# A nanobody against a Nitrospira Hpt domain protein, mutation by mutation

## The target and its site

The target was an Hpt domain-containing protein from Nitrospira sp. Hpt domains are best known for passing phosphate groups along bacterial signaling pathways. Everything below about structure or binding came from computation, not from the bench, and should be read as prediction.

Target sequence: MSDMAPVTSSCGAGPIVVLVDSAFEPLIPKFMANRNKELATMTEALATSDFATIRQLAHGMKGVSGSYGFHAMTTIAGRMEEAAKVANGTSIRQDLLELASYLTRVEITYE

The binder was a nanobody, a single antibody domain that contacts its target mostly through three loops, CDR1 to CDR3. Both chains are numbered sequentially from their first residue.

Starting binder sequence: EVQLVESGGGLVQAGGSLRLSCVASGIPLSKYIMAWYRQPPGNERDWVATIAVELTLYADSVKGRFTVSRDNAKNTLYLQMNSLEPEDTATYYCWDNQNQIWGQGTLVTVSS

In the starting model, the nanobody sat on a largely helical surface of the target. Its CDR2 residues Val53, Leu55 and Leu57 covered target residues Ala40, Thr43, Leu96 and Leu97, a mostly nonpolar patch. In CDR1, Ile33 lay against target Asn36, Leu39, Leu103 and Thr104, while Lys31 formed a salt bridge with target Glu44. At the edge, framework residue Trp47 met target Ala13, in a loop, and Arg105. This design was the first running best.

## Ala35 to Gln

Ala35, at the end of CDR1, made a small contact with target Thr104. The mutation put a longer, polar side chain there. The Ala35 to Gln variant of the binder was predicted to lose a great deal of affinity, so the running best stayed in place. The model gave no reliable placement for this mutant, leaving no new contacts to read. A likely reason is that the spot had little room for a larger side chain.

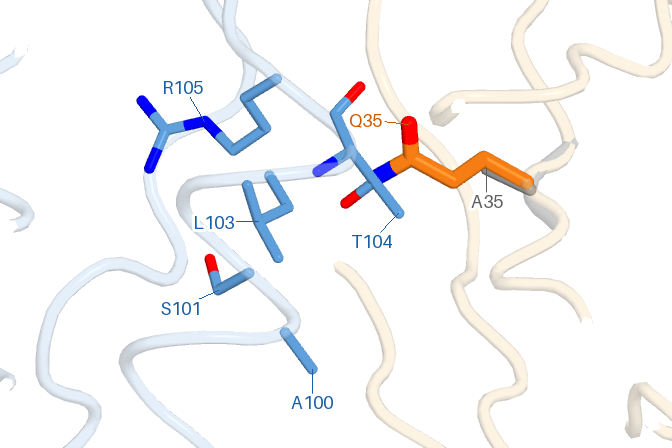
Ala35 to Gln, laid onto the earlier design's pose, with the old side chain in gray, the new one in orange and target residues, including Thr104 and Arg105, in blue. Each close-up shows one of several predicted models, with close polar atoms joined by dashes; the text counts only contacts that most of the models share.

## Leu55 to Val

Leu55 in CDR2 rested on target Thr43, Leu96 and Leu97. Valine is also nonpolar but smaller. Leu55 to Val likely disfavored complex formation, with a large predicted drop, and was not carried forward. Again the modeled pose was too uncertain to interpret. The shorter side chain may have filled the space beside the two target leucines less well.

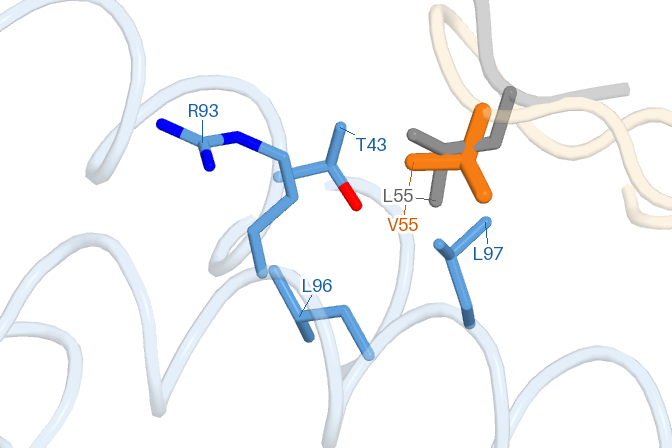
Leu55 to Val beside target Thr43, Arg93, Leu96 and Leu97.

## Leu57 to Tyr

Leu57, near the end of CDR2, touched target Leu97. The mutation replaced it with a large aromatic residue bearing a hydroxyl group. For this binder, Leu57 to Tyr was predicted to hinder binding severely, and the running best was kept. No dependable pose emerged for the mutant. The ring was probably too bulky for this position.

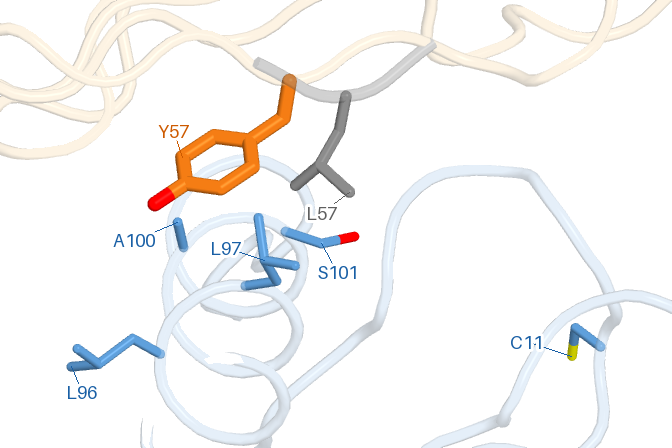
Leu57 to Tyr, with target Leu96, Leu97, Ala100 and Ser101 nearby.

## Tyr32 to Ser

Tyr32 in CDR1 lay against target Asn36 and Lys37. Serine removed the whole aromatic ring. The modeled complex suggested that Tyr32 to Ser, versus the running best, did not change binding to the target appreciably; the mutant was not adopted. Ser32 kept only a marginal contact with Asn36. The tyrosine's contacts therefore seem to have added little to the predicted affinity.

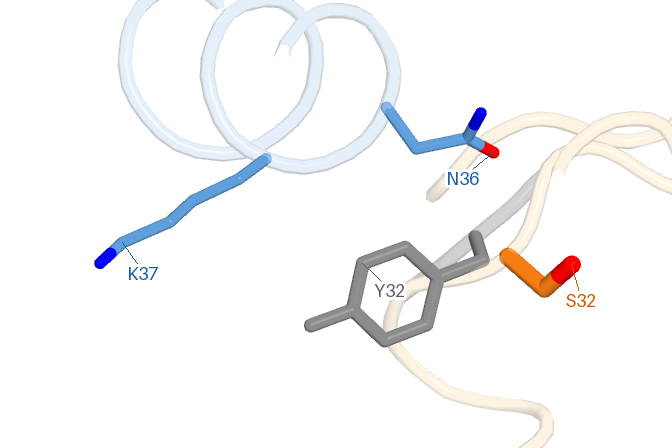
Tyr32 to Ser near target Asn36 and Lys37.

## Ile33 to Lys

Ile33 in CDR1 packed against target Asn36, Leu39, Leu103 and Thr104, and its backbone hydrogen-bonded to Asn36. The mutation exchanged a nonpolar side chain for a long, positively charged one. The complex formed by the target and the binder bearing Ile33 to Lys was likely far looser than with the running best, which remained unchanged. The model offered no trustworthy pose. A probable cause is the poor match between a charge and the two target leucines.

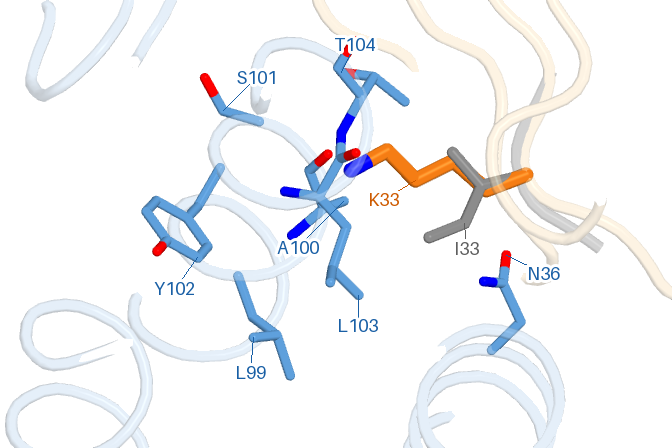
Ile33 to Lys, laid onto the earlier design's pose, with target Asn36, Leu103 and Thr104 among the residues drawn.

## Leu57 to Phe

This mutation returned to Leu57 and its contact with target Leu97, this time with an aromatic ring lacking tyrosine's hydroxyl. The Leu57 to Phe variant of the binder was predicted to lose much of its affinity, and the running best stood. As with tyrosine, the pose was unreliable. Since both aromatic residues did badly, the ring's bulk is a likelier culprit than the hydroxyl.

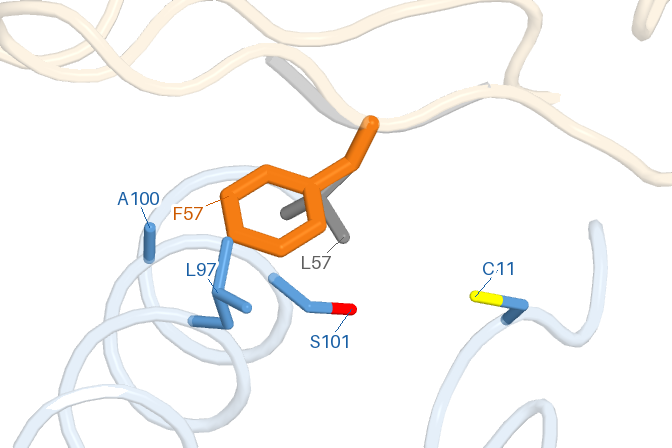
Leu57 to Phe, laid onto the earlier design's pose, with target Leu97, Ala100 and Ser101.

## Val53 to Tyr

Val53 in CDR2 nestled against target Ala40 and Thr43. Tyrosine was much larger and partly polar. Val53 to Tyr likely disfavored complex formation, a plain predicted loss, and was set aside. Tyr53 kept Thr43, gained Glu44 and gave up Ala40. Elsewhere, Thr50 and Leu57 picked up target Ala100, while Tyr32 lost Asn36. The larger side chain probably suited the small Ala40 surface less well.

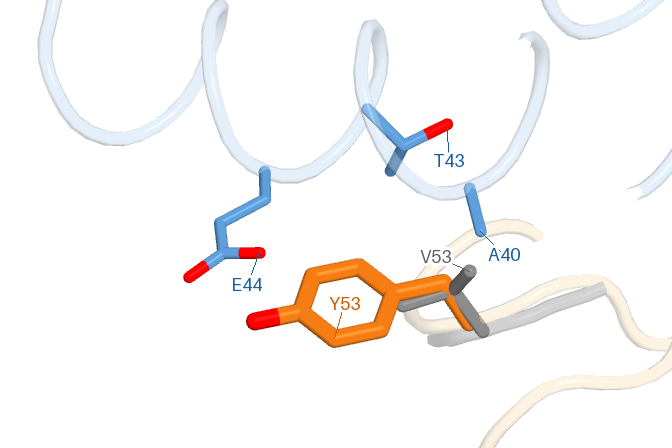
Val53 to Tyr beside target Ala40, Thr43 and Glu44.

## Leu57 to Val

Here Leu57, still in contact with target Leu97, was exchanged for a smaller nonpolar residue. For this binder, Leu57 to Val was predicted to help binding by a large margin, and the mutant became the running best. Val57 now touched target Ser101 instead of Leu97. Trp47 also reached Ser101, Thr50 gained Ala100, and Glu54 formed a salt bridge with target Arg93; Tyr32 lost Asn36. A compact side chain apparently suited this position, in keeping with the poor showing of both aromatics.

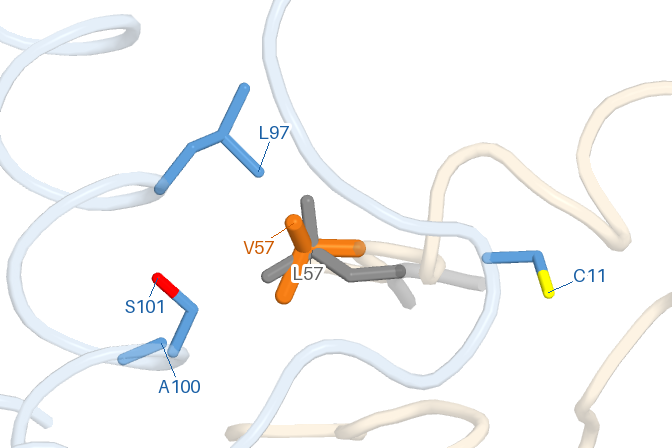
Leu57 to Val, with target Leu97, Ala100 and Ser101 nearby.

## Glu54 to Ser

Glu54 in CDR2 held the salt bridge with target Arg93. Serine is shorter and uncharged. The modeled complex suggested that Glu54 to Ser, versus the running best, loosened binding to the target, so Glu54 was retained. Ser54 had only a faint contact with Thr43, and neighboring Leu55 lost its contact with Arg93. Losing the negative charge opposite the arginine is the likely reason.

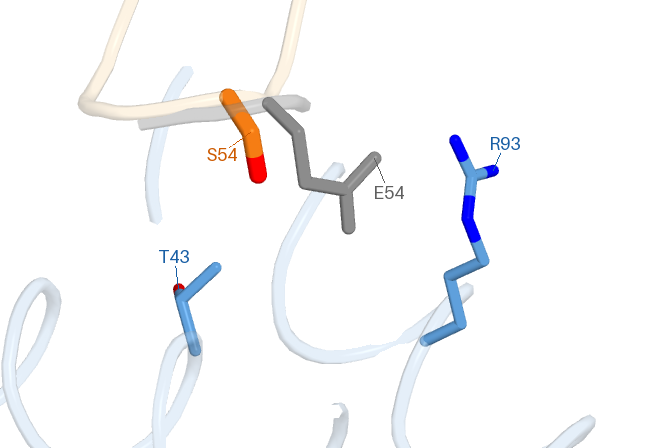
Glu54 to Ser near target Thr43 and Arg93.

## Gln98 to Ser

Gln98 in CDR3 sat at the fringe of the interface, with slight contacts to target Ala33, Asn36 and Lys37. Serine was shorter but still polar. The complex formed by the target and the binder bearing Gln98 to Ser was likely no different from the running best, which was kept. Ser98 retained a faint contact with Asn36, suggesting that the glutamine's outer reach mattered little.

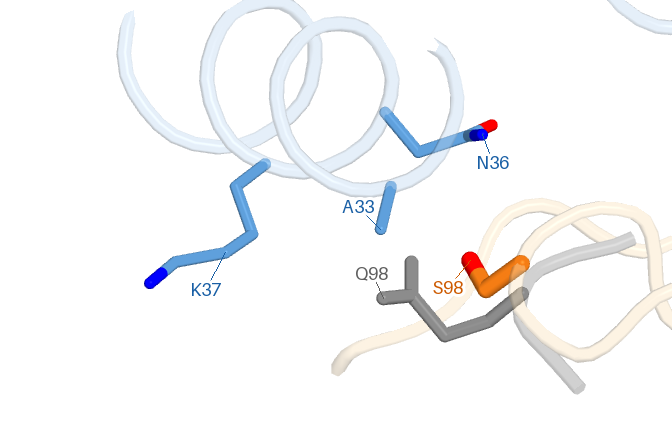
Gln98 to Ser near target Ala33, Asn36 and Lys37.

## Gln98 to Asn

The same glutamine, with the same weak contacts, was then replaced by asparagine, which keeps the amide group on a shorter side chain. The Gln98 to Asn variant of the binder was predicted to gain affinity, and it became the running best. Yet Asn98 brushed only Asn36, much as serine had. The contacts do not explain the gain.

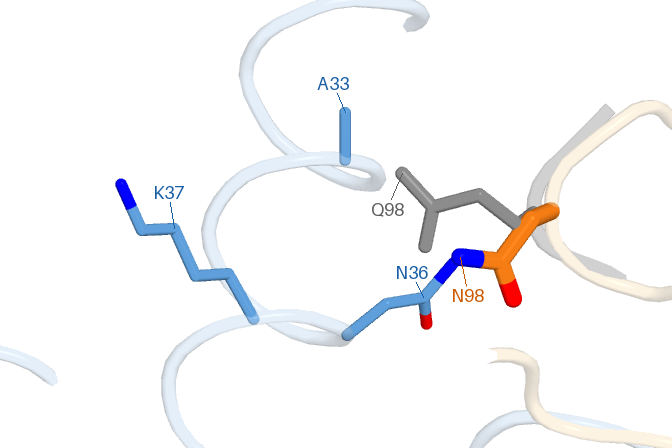
Gln98 to Asn near target Ala33, Asn36 and Lys37.

## Asn99 to Thr

Asn99, next along CDR3, had no steady contact with the target. Asn99 to Thr likely disfavored complex formation, a plain predicted loss, and the running best was unchanged. Thr99 made no steady contact either, so the interface offers no explanation. An effect within the nanobody itself is possible, but the model does not establish one.

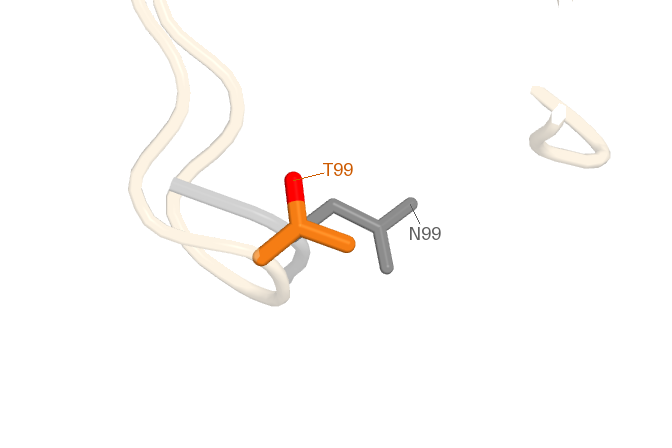
Asn99 to Thr, with no target residue close enough to be drawn.

## Thr56 to Ile

Thr56 in CDR2 had only a glancing contact with target Leu97. Isoleucine made the side chain larger and fully nonpolar. For this binder, Thr56 to Ile was predicted to be roughly neutral, and it was not carried forward. Ile56 touched Leu97 just as lightly, so the added nonpolar surface was probably little used.

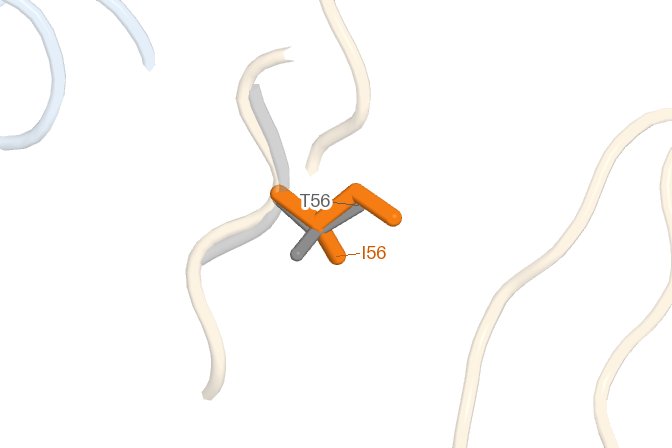
Thr56 to Ile, with no target residue close enough to be drawn.

## Val53 to Ile

Val53 again lay against target Ala40 and Thr43, and isoleucine added just one carbon. The modeled complex suggested that Val53 to Ile, versus the running best, did not change binding to the target noticeably, so valine stayed. Ile53 touched the same two residues. This modest, nonpolar enlargement was apparently tolerated, unlike the much larger tyrosine.

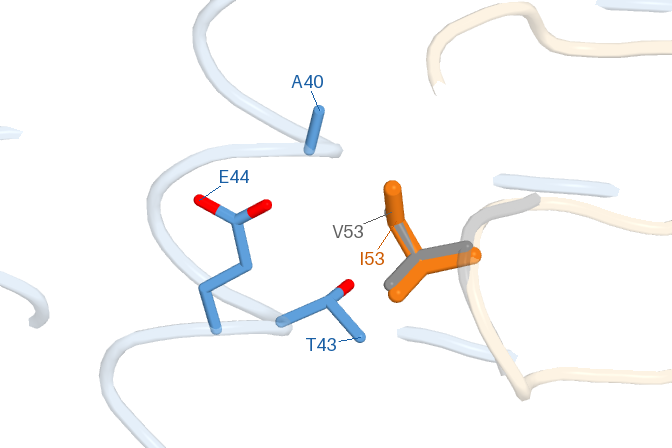
Val53 to Ile beside target Ala40, Thr43 and Glu44.

## Ile33 to His

In the running best, Ile33 packed on target Asn36 and Leu39. Histidine brought a polar ring to the position. The complex formed by the target and the binder bearing Ile33 to His was likely much looser than with the running best, and isoleucine was kept. His33 nevertheless touched both residues and gained a hydrogen bond to Asn36, while Val57 gained Leu97. The contacts alone do not account for the drop; histidine's polarity beside Leu39 may have contributed, as lysine's charge may have done.

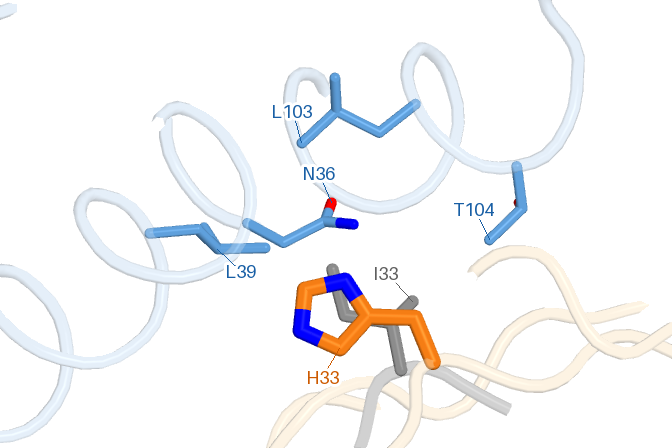
Ile33 to His near target Asn36, Leu39, Leu103 and Thr104.

## Ala52 to Val

Ala52 in CDR2 only grazed target Leu39 and Ala100. Valine offered more nonpolar surface. The Ala52 to Val variant of the binder was predicted to gain affinity, and it became the running best. Val52 packed on Leu39 and Ala40. Lys31 regained its salt bridge with Glu44 and Tyr37 gained packing on Thr104, while Ala35 and Asn97 lost theirs there. The fuller nonpolar contact is a likely source of the gain.

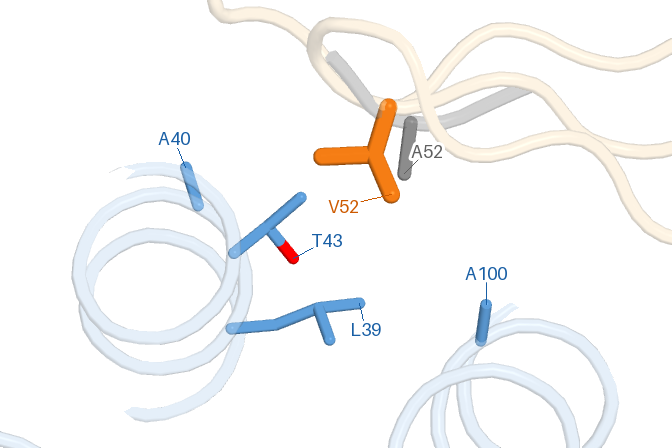
Ala52 to Val beside target Leu39, Ala40, Thr43 and Ala100.

## The overall best design

The Ala52 to Val mutant finished as the overall best, carrying Leu57 to Val, Gln98 to Asn and Ala52 to Val together. It was predicted to bind far better than the starting design, with a confidently modeled interface.

Final binder sequence: EVQLVESGGGLVQAGGSLRLSCVASGIPLSKYIMAWYRQPPGNERDWVATIVVELTVYADSVKGRFTVSRDNAKNTLYLQMNSLEPEDTATYYCWDNNNQIWGQGTLVTVSS

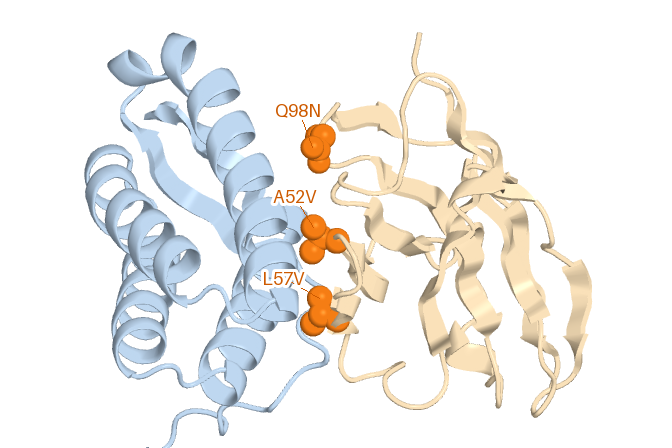
The whole final complex, with the target in pale blue, the binder in pale orange and the side chains changed from the start as orange spheres.

## What this target wants from a binder

The predictions favor a snug, nonpolar CDR2 on the target's helices. Position 52 gained from valine over alanine, beside target Leu39 and Ala40. Position 53 accepted valine or isoleucine but not tyrosine. Position 55 favored leucine over valine, against target Thr43, Leu96 and Leu97. Position 57 favored valine over leucine, and both over aromatic rings. More bulk is therefore not always better: each position had its own preferred size.

In CDR1, position 33 favored nonpolar isoleucine; lysine and histidine both fared far worse. Position 35 favored small alanine over glutamine, while Tyr32 seemed dispensable.

Charge appeared useful near the rim. Replacing Glu54 cost predicted affinity along with its salt bridge to target Arg93, although that bridge was not among the main contacts of the final model. Lys31 paired with target Glu44 there, but was never varied, so its worth is untested even in computation. The same holds for Trp47, against target Ala13 and Arg105, and for Asn97, which hydrogen-bonded to target Asn36 and the backbone of Leu103.

In CDR3, the predictions favored asparagine at positions 98 and 99 for reasons the contacts do not show. Those two preferences are best kept as observations rather than rules. Above all, the predictions advise against bulky rings at positions 53 and 57, and against polar or charged replacements at position 33.